Side-chain edits in a nanobody directed at a cyanobacterial low-complexity protein

The target is a low-complexity protein from Cyanobacteriota, possibly a single domain of it: MGKNSPMDAQSITITMAQVLDLYAAGRRDFSRLDFHEAWMPGLELPGINLSQANLVSINLSGAMLAGAKLGGCNLWRANLEDANLDGADLARAVLIRAELSRVNLTGATLRCGDLRLATLHYSTLIGADLRHANLSYTDLRGADLTGADLRGADLTGANLRSTTLGFTRLEGTCLDRAWLDEAEPPHPELSSRV

The starting binder is a nanobody (VHH): QVQLQESGGGLVQPGGSLRLSCAASGLTFSRYDMGWFRQAPGKEREFVAMISSDGSRADYADSVKGRFTISRDNGKNTVYLQMDSLKPEDTAVYYCAAQRAVRGRITPGELDFSWGQGTQVTVSS

Predicted structure:
């Protein structure tokens, strides 16, 4: 029995088409609903409220989610590759093993988020609030953390190679076993400009 | 030791402009990235803008992008923040910050900041 069947009401209370119709009609509150494993790539849902929703293994790759409310949601193994989460609220979200490569999290709040083992290759986190986030063993290769606030975050074992760390607040972070070599900004003579 | 002295703060009407300056001493200025942070009453100090040591890159917080411009004059050891279209929400103490530009391998000490004493900007309604 496929989980995307119209008869699987306990897994998803409404269909993806119904979400789009309701959103177009002005509804923004989809909090606490169950969207696990939903297929929603490329959707334009700025400001949507998905607070405390079950988003386990959701595909939101390429989605436009600027200003979305995602506080306390469960994004375990979610695919958010290439998504725009500019200014989104992800406070206390669970993002364990999430795919966040090239995501735009500029100005987003991820305070107390759990991002263990997530992949954030080449993500943009300029000015993001990551205070007290669990980023242990997170892959941040190439990420731009300029001006991000990481005070009290756990970066144990994180891959920070080629990151940009200009004016990143790191007071009280744990950097044990973090990979800091070649973190940006690079030398001017290397043709890399960040 | 690095010393940073801000100036140019004051009281301004909404929609107005101010230019902040930060004179730096005790450092090789061309080796430092320069930045601005601000702290509104009851709030944490937050990132506003930064400019790289060679001036080739500037980054801004979303809340000020398009309204504020950071610049530097390495001949005068000074960084500037031009603040246009000011809003009451921009009311804060503004702090100059200096961070040694990273070269090659990074140690935790290379990520520390030097702070100025701050200048008050007040945007009244």
């Amino acid at each position: 029995m496929g989980k995307n069947s119209p008869m699987d009401a306990q897994s998803i209370t409404i269909t993806m088409a119904q979400v789009l119709d309701l959103y177009a009609a002005g509804r923004r509150d989809f909090s606490r609903l169950d969207f696990h494993e939903a297929w929603m790539p490329g959707l334009e849902l700025p400001g949507i409220n998905l607070s405390q929703a079950n988003l386990v293994s959701i595909n939101l790759s390429g989605a436009m989610l600027a200003g979305a409310k995602l506080g306390g949601c469960n994004l375990w193994r979610a695919n958010l590759e290439d998504a725009n989460l500019d200014g989104a609220d992800l406070a206390r979200a669970v993002l364990i093993r999430a795919e966040l490569s090239r995501v735009n999290l500029t100005g987003a709040t991820l305070r107390c988020g759990d991002l263990r083992l997530a992949t954030l290759h080449y993500s943009t986190l300029i000015g993001a609030d990551l205070r007290h986030a669990n980023l242990s063993y997170t892959d941040l290769r190439g990420a731009d953390l300029t001006g991000a606030d990481l005070r009290g975050a756990d970066l144990t074992g994180a891959n920070l190679r080629s990151t940009t760390l200009g004016f990143t607040r790191l007071e009280g972070t744990c950097l044990d076993r973090a990979w800091l070599d070649e973190a940006e900004p690079p030398h001017p003579e290397l043709s890399s400009r960040v | 030791q690095v010393q940073l002295q801000e100036s140019g703060g004051g009281l301004v009407q909404p929609g107005g402009s101010l230019r902040l300056s930060c004179a730096a001493s005790g450092l090789t200025f061309s080796r430092y990235d320069m930045g601005w942070f601000r702290q509104a009453p009851g709030k944490e100090r937050e990132f506003v803008a930064m400019i790289s040591s060679d001036g080739s890159r500037a980054d801004y917080a979303d809340s000020v992008k398009g309204r504020f411009t950071i610049s530097r004059d390495n001949g005068k050891n000074t960084v500037y923040l031009q603040m246009d279209s000011l809003k009451p929400e921009d009311t804060a103490v503004y702090y100059c910050a200096a961070q040694r530009a990273v070269r090659g391998r990074i140690t935790p000490g290379e990520l520390d900041f030097s702070w100025g004493q701050g200048t008050q900007v007040t945007v009244s309604s």

Residues are numbered sequentially along each chain, not by an antibody scheme. In the starting complex, the site centres on target F167, a loop residue surrounded by binder D33, F37, F47, M50, A97, Q99 and F113. Binder E44, R57 and R105 form salt bridges with target R151, D144 and D181, respectively. All structures and binding outcomes described here are computed predictions, not measurements.

The first variant is R57K+R105H. In CDR2, R57 pairs with target D144 and hydrogen-bonds to T146, while R105 in CDR3 pairs with target D181. The combination is predicted to be strongly deleterious. K57 keeps the salt bridge but loses the hydrogen bond, and H105 only grazes target L180 and D181. Either loss could be responsible, and the starting design is retained.

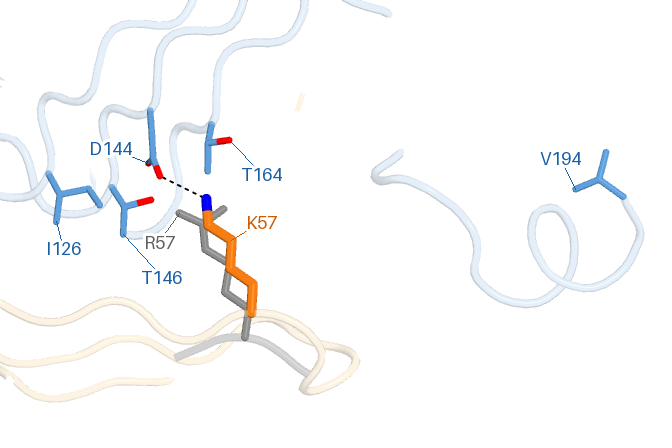
R57K near target D144 and T146, with the old side chain in gray, the new one in orange and target residues in blue. The close-ups each come from a single predicted structure, whose polar contacts are dashed; some don't hold up in repeat predictions, and the text doesn't count them.

In A58R+I106Q, the CDR2 alanine has no persistent target contact, and the CDR3 isoleucine just brushes target L180. The modelled interface improves, making this the best design so far. R58 also lacks a steady partner, whereas Q106 lightly touches target T163, L165 and E182 to E184, and binder Q99 gains contact with target G166. Glutamine may suit this partly polar patch better, although the two edits are not tested apart.

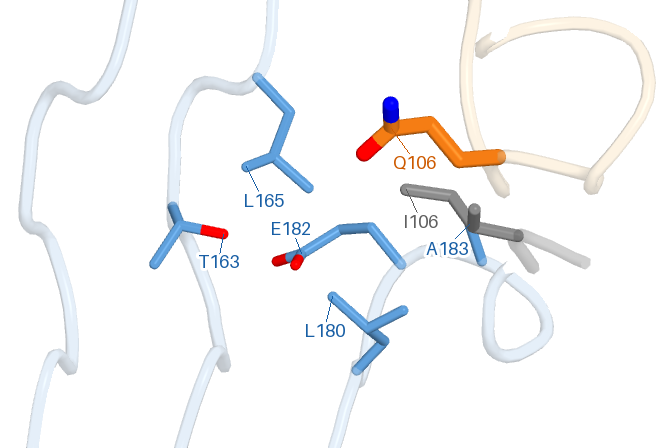
I106Q with target T163, L165, L180, E182 and A183.

On that background, F113I replaces a CDR3 ring that lies against target F167 and R169. Predicted affinity is lower, and the edit is dropped. Isoleucine still meets F167 but no longer reaches R169. A flat aromatic face can stack against an arginine, so hydrophobicity alone is probably not enough here.

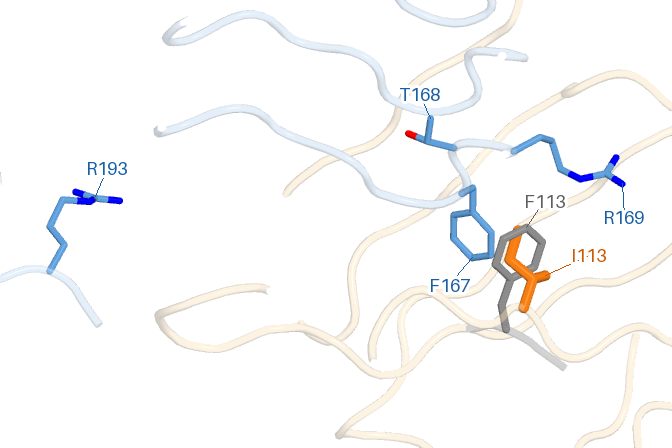
F113I beside target F167, T168 and R169.

R57Y+R105K exchanges the arginine bonded to target D144 and T146, along with the one that now rests on target E182 and A183. The pair is predicted to be severely damaging and is discarded. The binder cannot be placed reliably, so its new contacts are unknown. Tyrosine cannot supply a positive charge to D144, a plausible cause, though K105 may contribute.

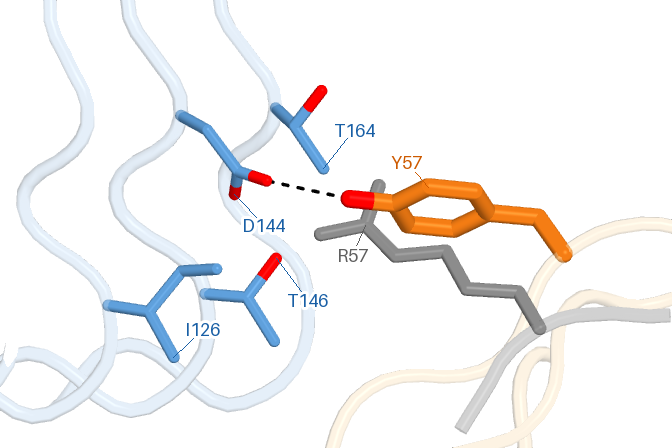
R57Y with target I126, D144, T146 and T164.

M50I+F113N alters two neighbours of target F167: M50 in CDR2, which also touches target T146, and F113, which also touches target R169. Predicted affinity is far lower than for the best design so far, and no dependable binding mode emerges. A shorter, branched residue and a small polar one probably leave the target ring poorly enclosed. Neither edit is kept.

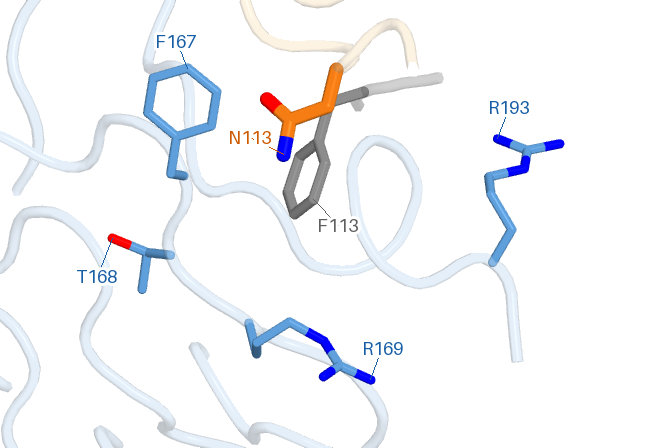
F113N near target F167, T168 and R169.

D112E+F113G lengthens a CDR3 aspartate with no lasting target contact and removes the adjacent ring from target F167 and R169. The modelled interface deteriorates sharply, leaving the binder's position uncertain, and the variant is set aside. Glycine offers no side chain for packing and loosens the backbone, so it is the likelier cause, but its effect is not isolated.

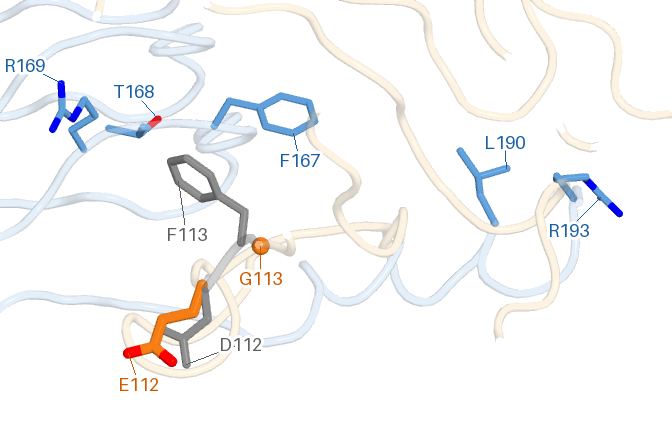
D112E+F113G with target F167, R169, L190 and R193.

A97Y+S114Q edits both ends of CDR3, where A97 contacts target F167 and S114 has no regular partner on the target. This variant is predicted to be highly deleterious and is not carried forward. No trustworthy complex is obtained. Tyrosine may occupy the space that the target ring needs, although an effect of Q114 cannot be excluded.

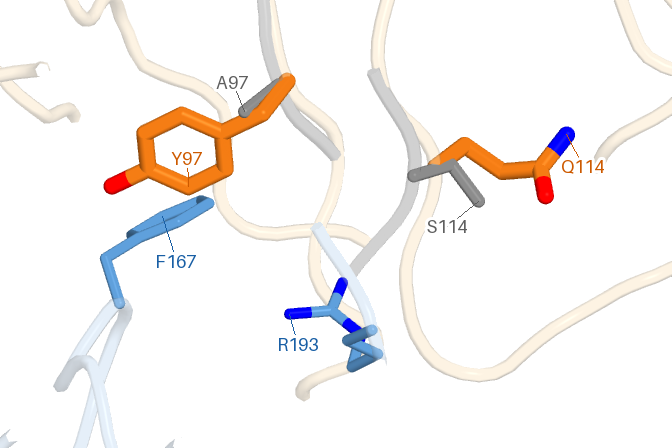
A97Y+S114Q laid onto the earlier design's pose, with target F167 and R193.

In L111Q+F113R, two hydrophobic CDR3 residues become polar. L111 lies against target L165 and L190, and F113 against target F167 and R169. Predicted affinity is much lower, with no well-defined placement, so both original residues stay. Glutamine is presumably a poor match for the leucines, and R113 could bring a positive charge close to target R169.

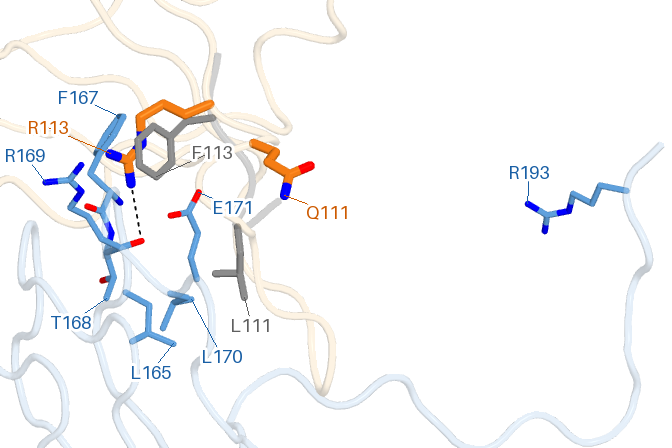
L111Q+F113R among target L165, F167, R169 and L170.

The single edit P108F replaces a CDR3 proline that contacts target H187. It is predicted to be beneficial and joins A58R+I106Q in the best design so far. The new ring nestles among target L160, L175, L180, P186 and L190, and binder R105 gains a hydrogen bond to the backbone of target D181. Covering this leucine-rich surface probably explains the gain, perhaps helped by freeing the loop from proline's constraint.

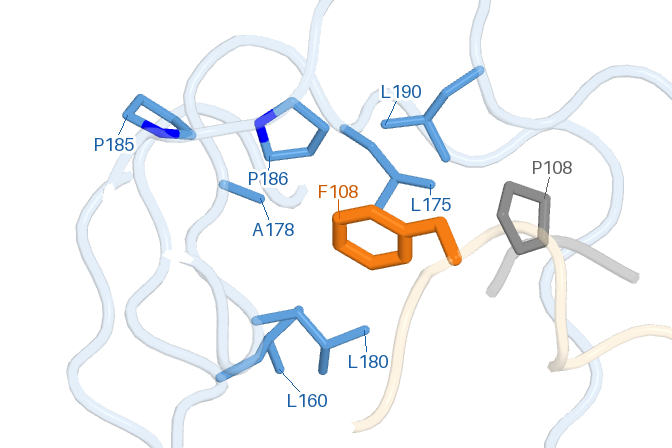
P108F with target L160, L175, L180, P186 and L190.

D59R+F113G reverses the charge of a CDR2 residue touching target I126 and T146, and removes the ring beside target F167 and R169. The modelled interface deteriorates greatly, and the variant is rejected. The binder shifts, and G113 has no stable contact. R59 keeps the old neighbours and pairs with target D144, but binder R57 loses its bonds to D144 and T146, and binder F37 leaves target R169. New contacts from binder F47 and Q106 do not compensate. The missing ring, competition between the arginines, or both may be responsible.

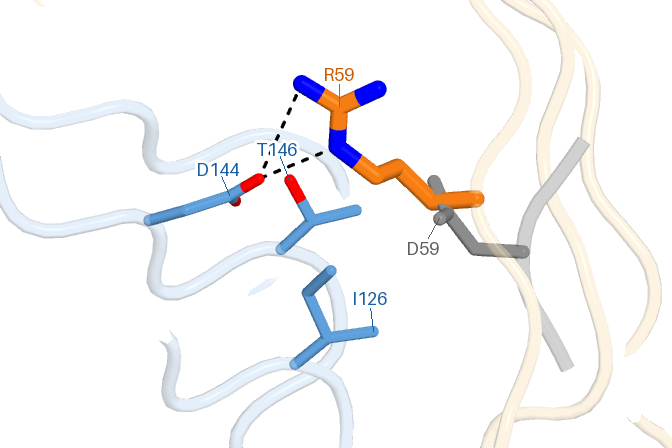
D59R beside target I126, D144 and T146.

D33S+G35L changes CDR1, where D33 sits against target F167 and G35 only skims it. The result is predicted to be very damaging, with no reliable docking arrangement, and neither edit is retained. Leucine in place of glycine may crowd the target ring, while serine may give up some of the aspartate's contact.

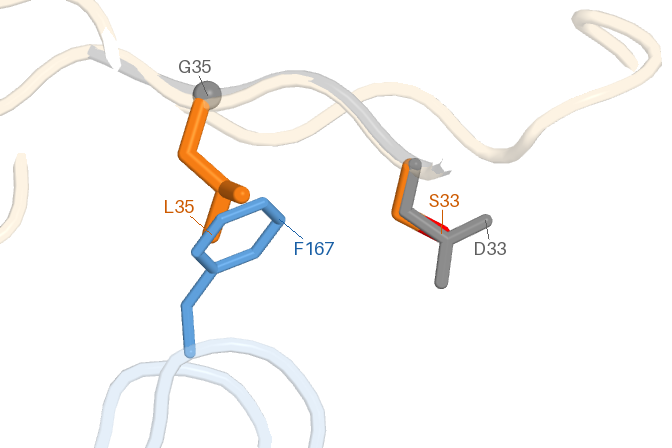
D33S+G35L superimposed on the earlier design's pose, with target F167.

R57I changes only the arginine that bonds to target D144 and T146. Predicted affinity is far lower, and the binder no longer has a credible position. Isoleucine can form neither a salt bridge nor a side-chain hydrogen bond, which suggests that this polar anchor matters. That reading also fits the earlier lysine and tyrosine variants, each of which gives up part of arginine's chemistry. R57 stays.

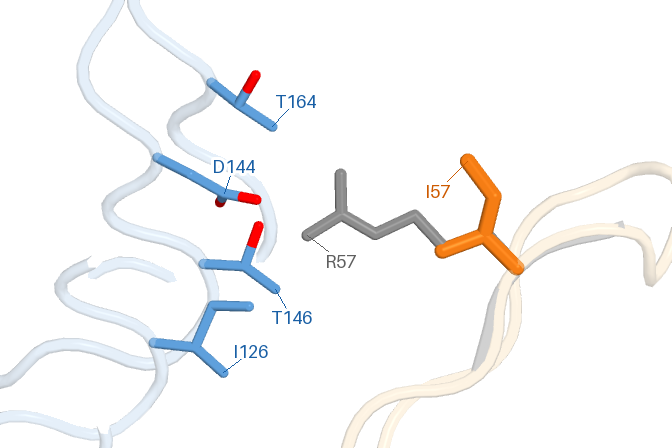
R57I laid onto the earlier design's pose, near target I126, D144 and T146.

L111Q is next made alone, at a leucine that now touches target L165 and L170. The edit is predicted to be strongly deleterious and is dropped. Glutamine makes only glancing contact with L170. Binder Q106 also loses its backbone hydrogen bond to target D181, and binder W115 parts from target R169. The leucine therefore seems both to cover hydrophobic surface and to help position the surrounding loop.

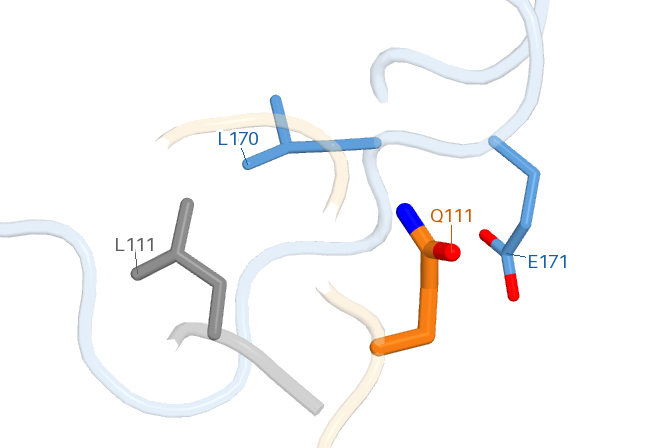
L111Q with target L170 and E171, the old binder laid onto the new pose.

Q106L+F113Y replaces a glutamine that contacts target L180, hydrogen-bonds to the backbone of target T163 and bonds through its own backbone to target D181. It also adds a hydroxyl to the ring beside target F167 and R169. Predicted affinity is much lower, the geometry is unresolved, and the variant is discarded. Leucine cannot make the side-chain hydrogen bond, and the hydroxyl may fit poorly, but these effects cannot be separated.

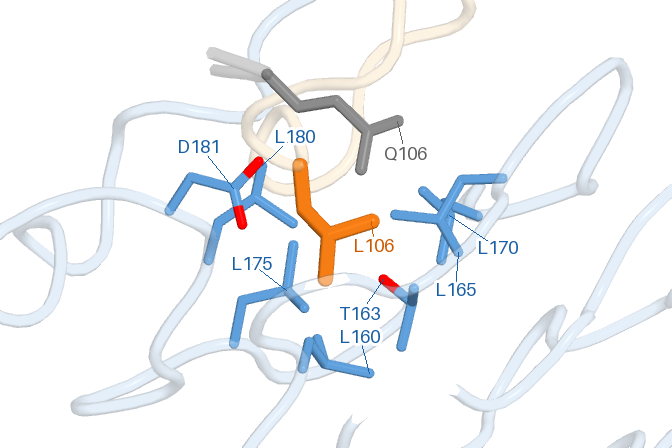
Q106L placed on the earlier design's pose, with target T163, L165, L180 and D181.

T107K alters a CDR3 threonine in marginal contact with target L180 and E182. The edit is predicted to be neutral. Lysine touches the same residues just as lightly and forms no salt bridge with E182, suggesting that this position faces mostly solvent. The best design so far keeps T107.

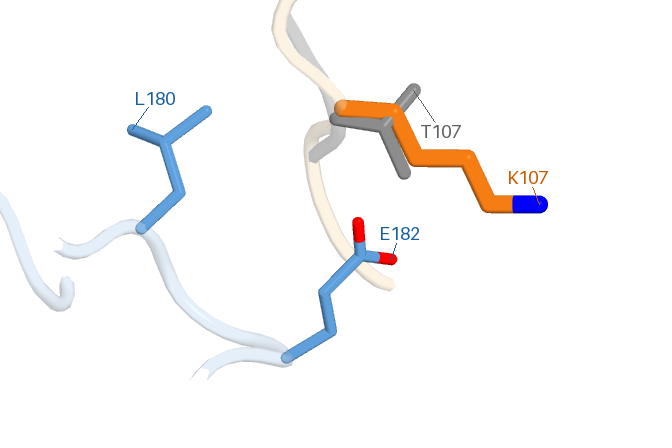
T107K near target L180 and E182.

D59V+E110G removes two acidic side chains: D59, which rests on target I126 and T146, and E110 in CDR3, which has no consistent target contact. The pair is predicted to be advantageous, and both edits are kept. V59 retains the same neighbours, binder E44 gains contact with target R131, and binder F47 meets target T146 as binder M50 leaves it. Valine plausibly suits I126 better and removes a negative charge near target D144, though G110 may also contribute by changing the loop's flexibility.

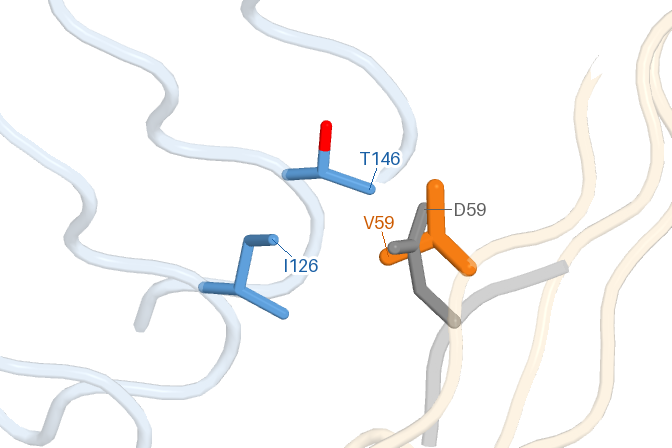
D59V beside target I126 and T146.

The best design overall is A58R+D59V+I106Q+P108F+E110G, with a confidently modelled interface and a predicted affinity far higher than at the start: QVQLQESGGGLVQPGGSLRLSCAASGLTFSRYDMGWFRQAPGKEREFVAMISSDGSRRVYADSVKGRFTISRDNGKNTVYLQMDSLKPEDTAVYYCAAQRAVRGRQTFGGLDFSWGQGTQVTVSS

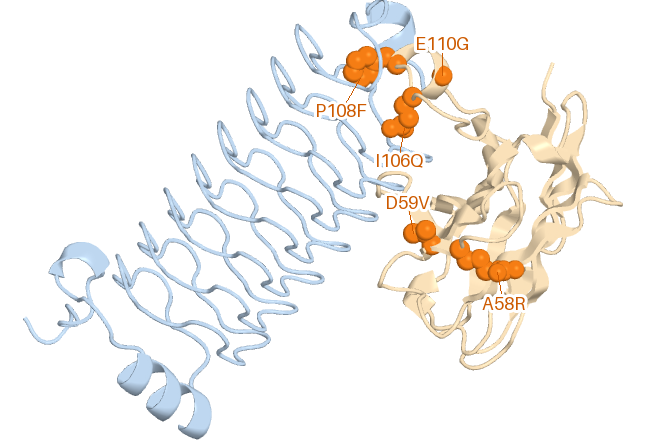
The final complex, with the target in pale blue, the binder in pale orange and side chains that differ from the start as orange spheres.

The predictions favor a binder that encloses target F167, here with D33, F37, F47, M50, A97, Q99 and F113. Phenylalanine is preferred at binder position 113, where it also reaches target R169; every variant replacing it fares worse, though only isoleucine is tested alone. Binder positions 35 and 97 are probably best kept small, judging from paired edits.

The target's leucine-rich surface favors hydrophobic CDR3 residues, namely a large ring at 108 against target L160, L175, A178 and L180, and leucine at 111 against target L165 and L170. Polar contacts flank these regions: binder R57 pairs with target D144, binder E44 with target R131 and R151, and binder Q106 hydrogen-bonds to the backbone of target T163. Valine appears to suit binder position 59, and 107 tolerates lysine. The predictions argue against replacing the arginine at 57, putting polar residues at 111 or 113, and either crowding or opening the pocket around target F167.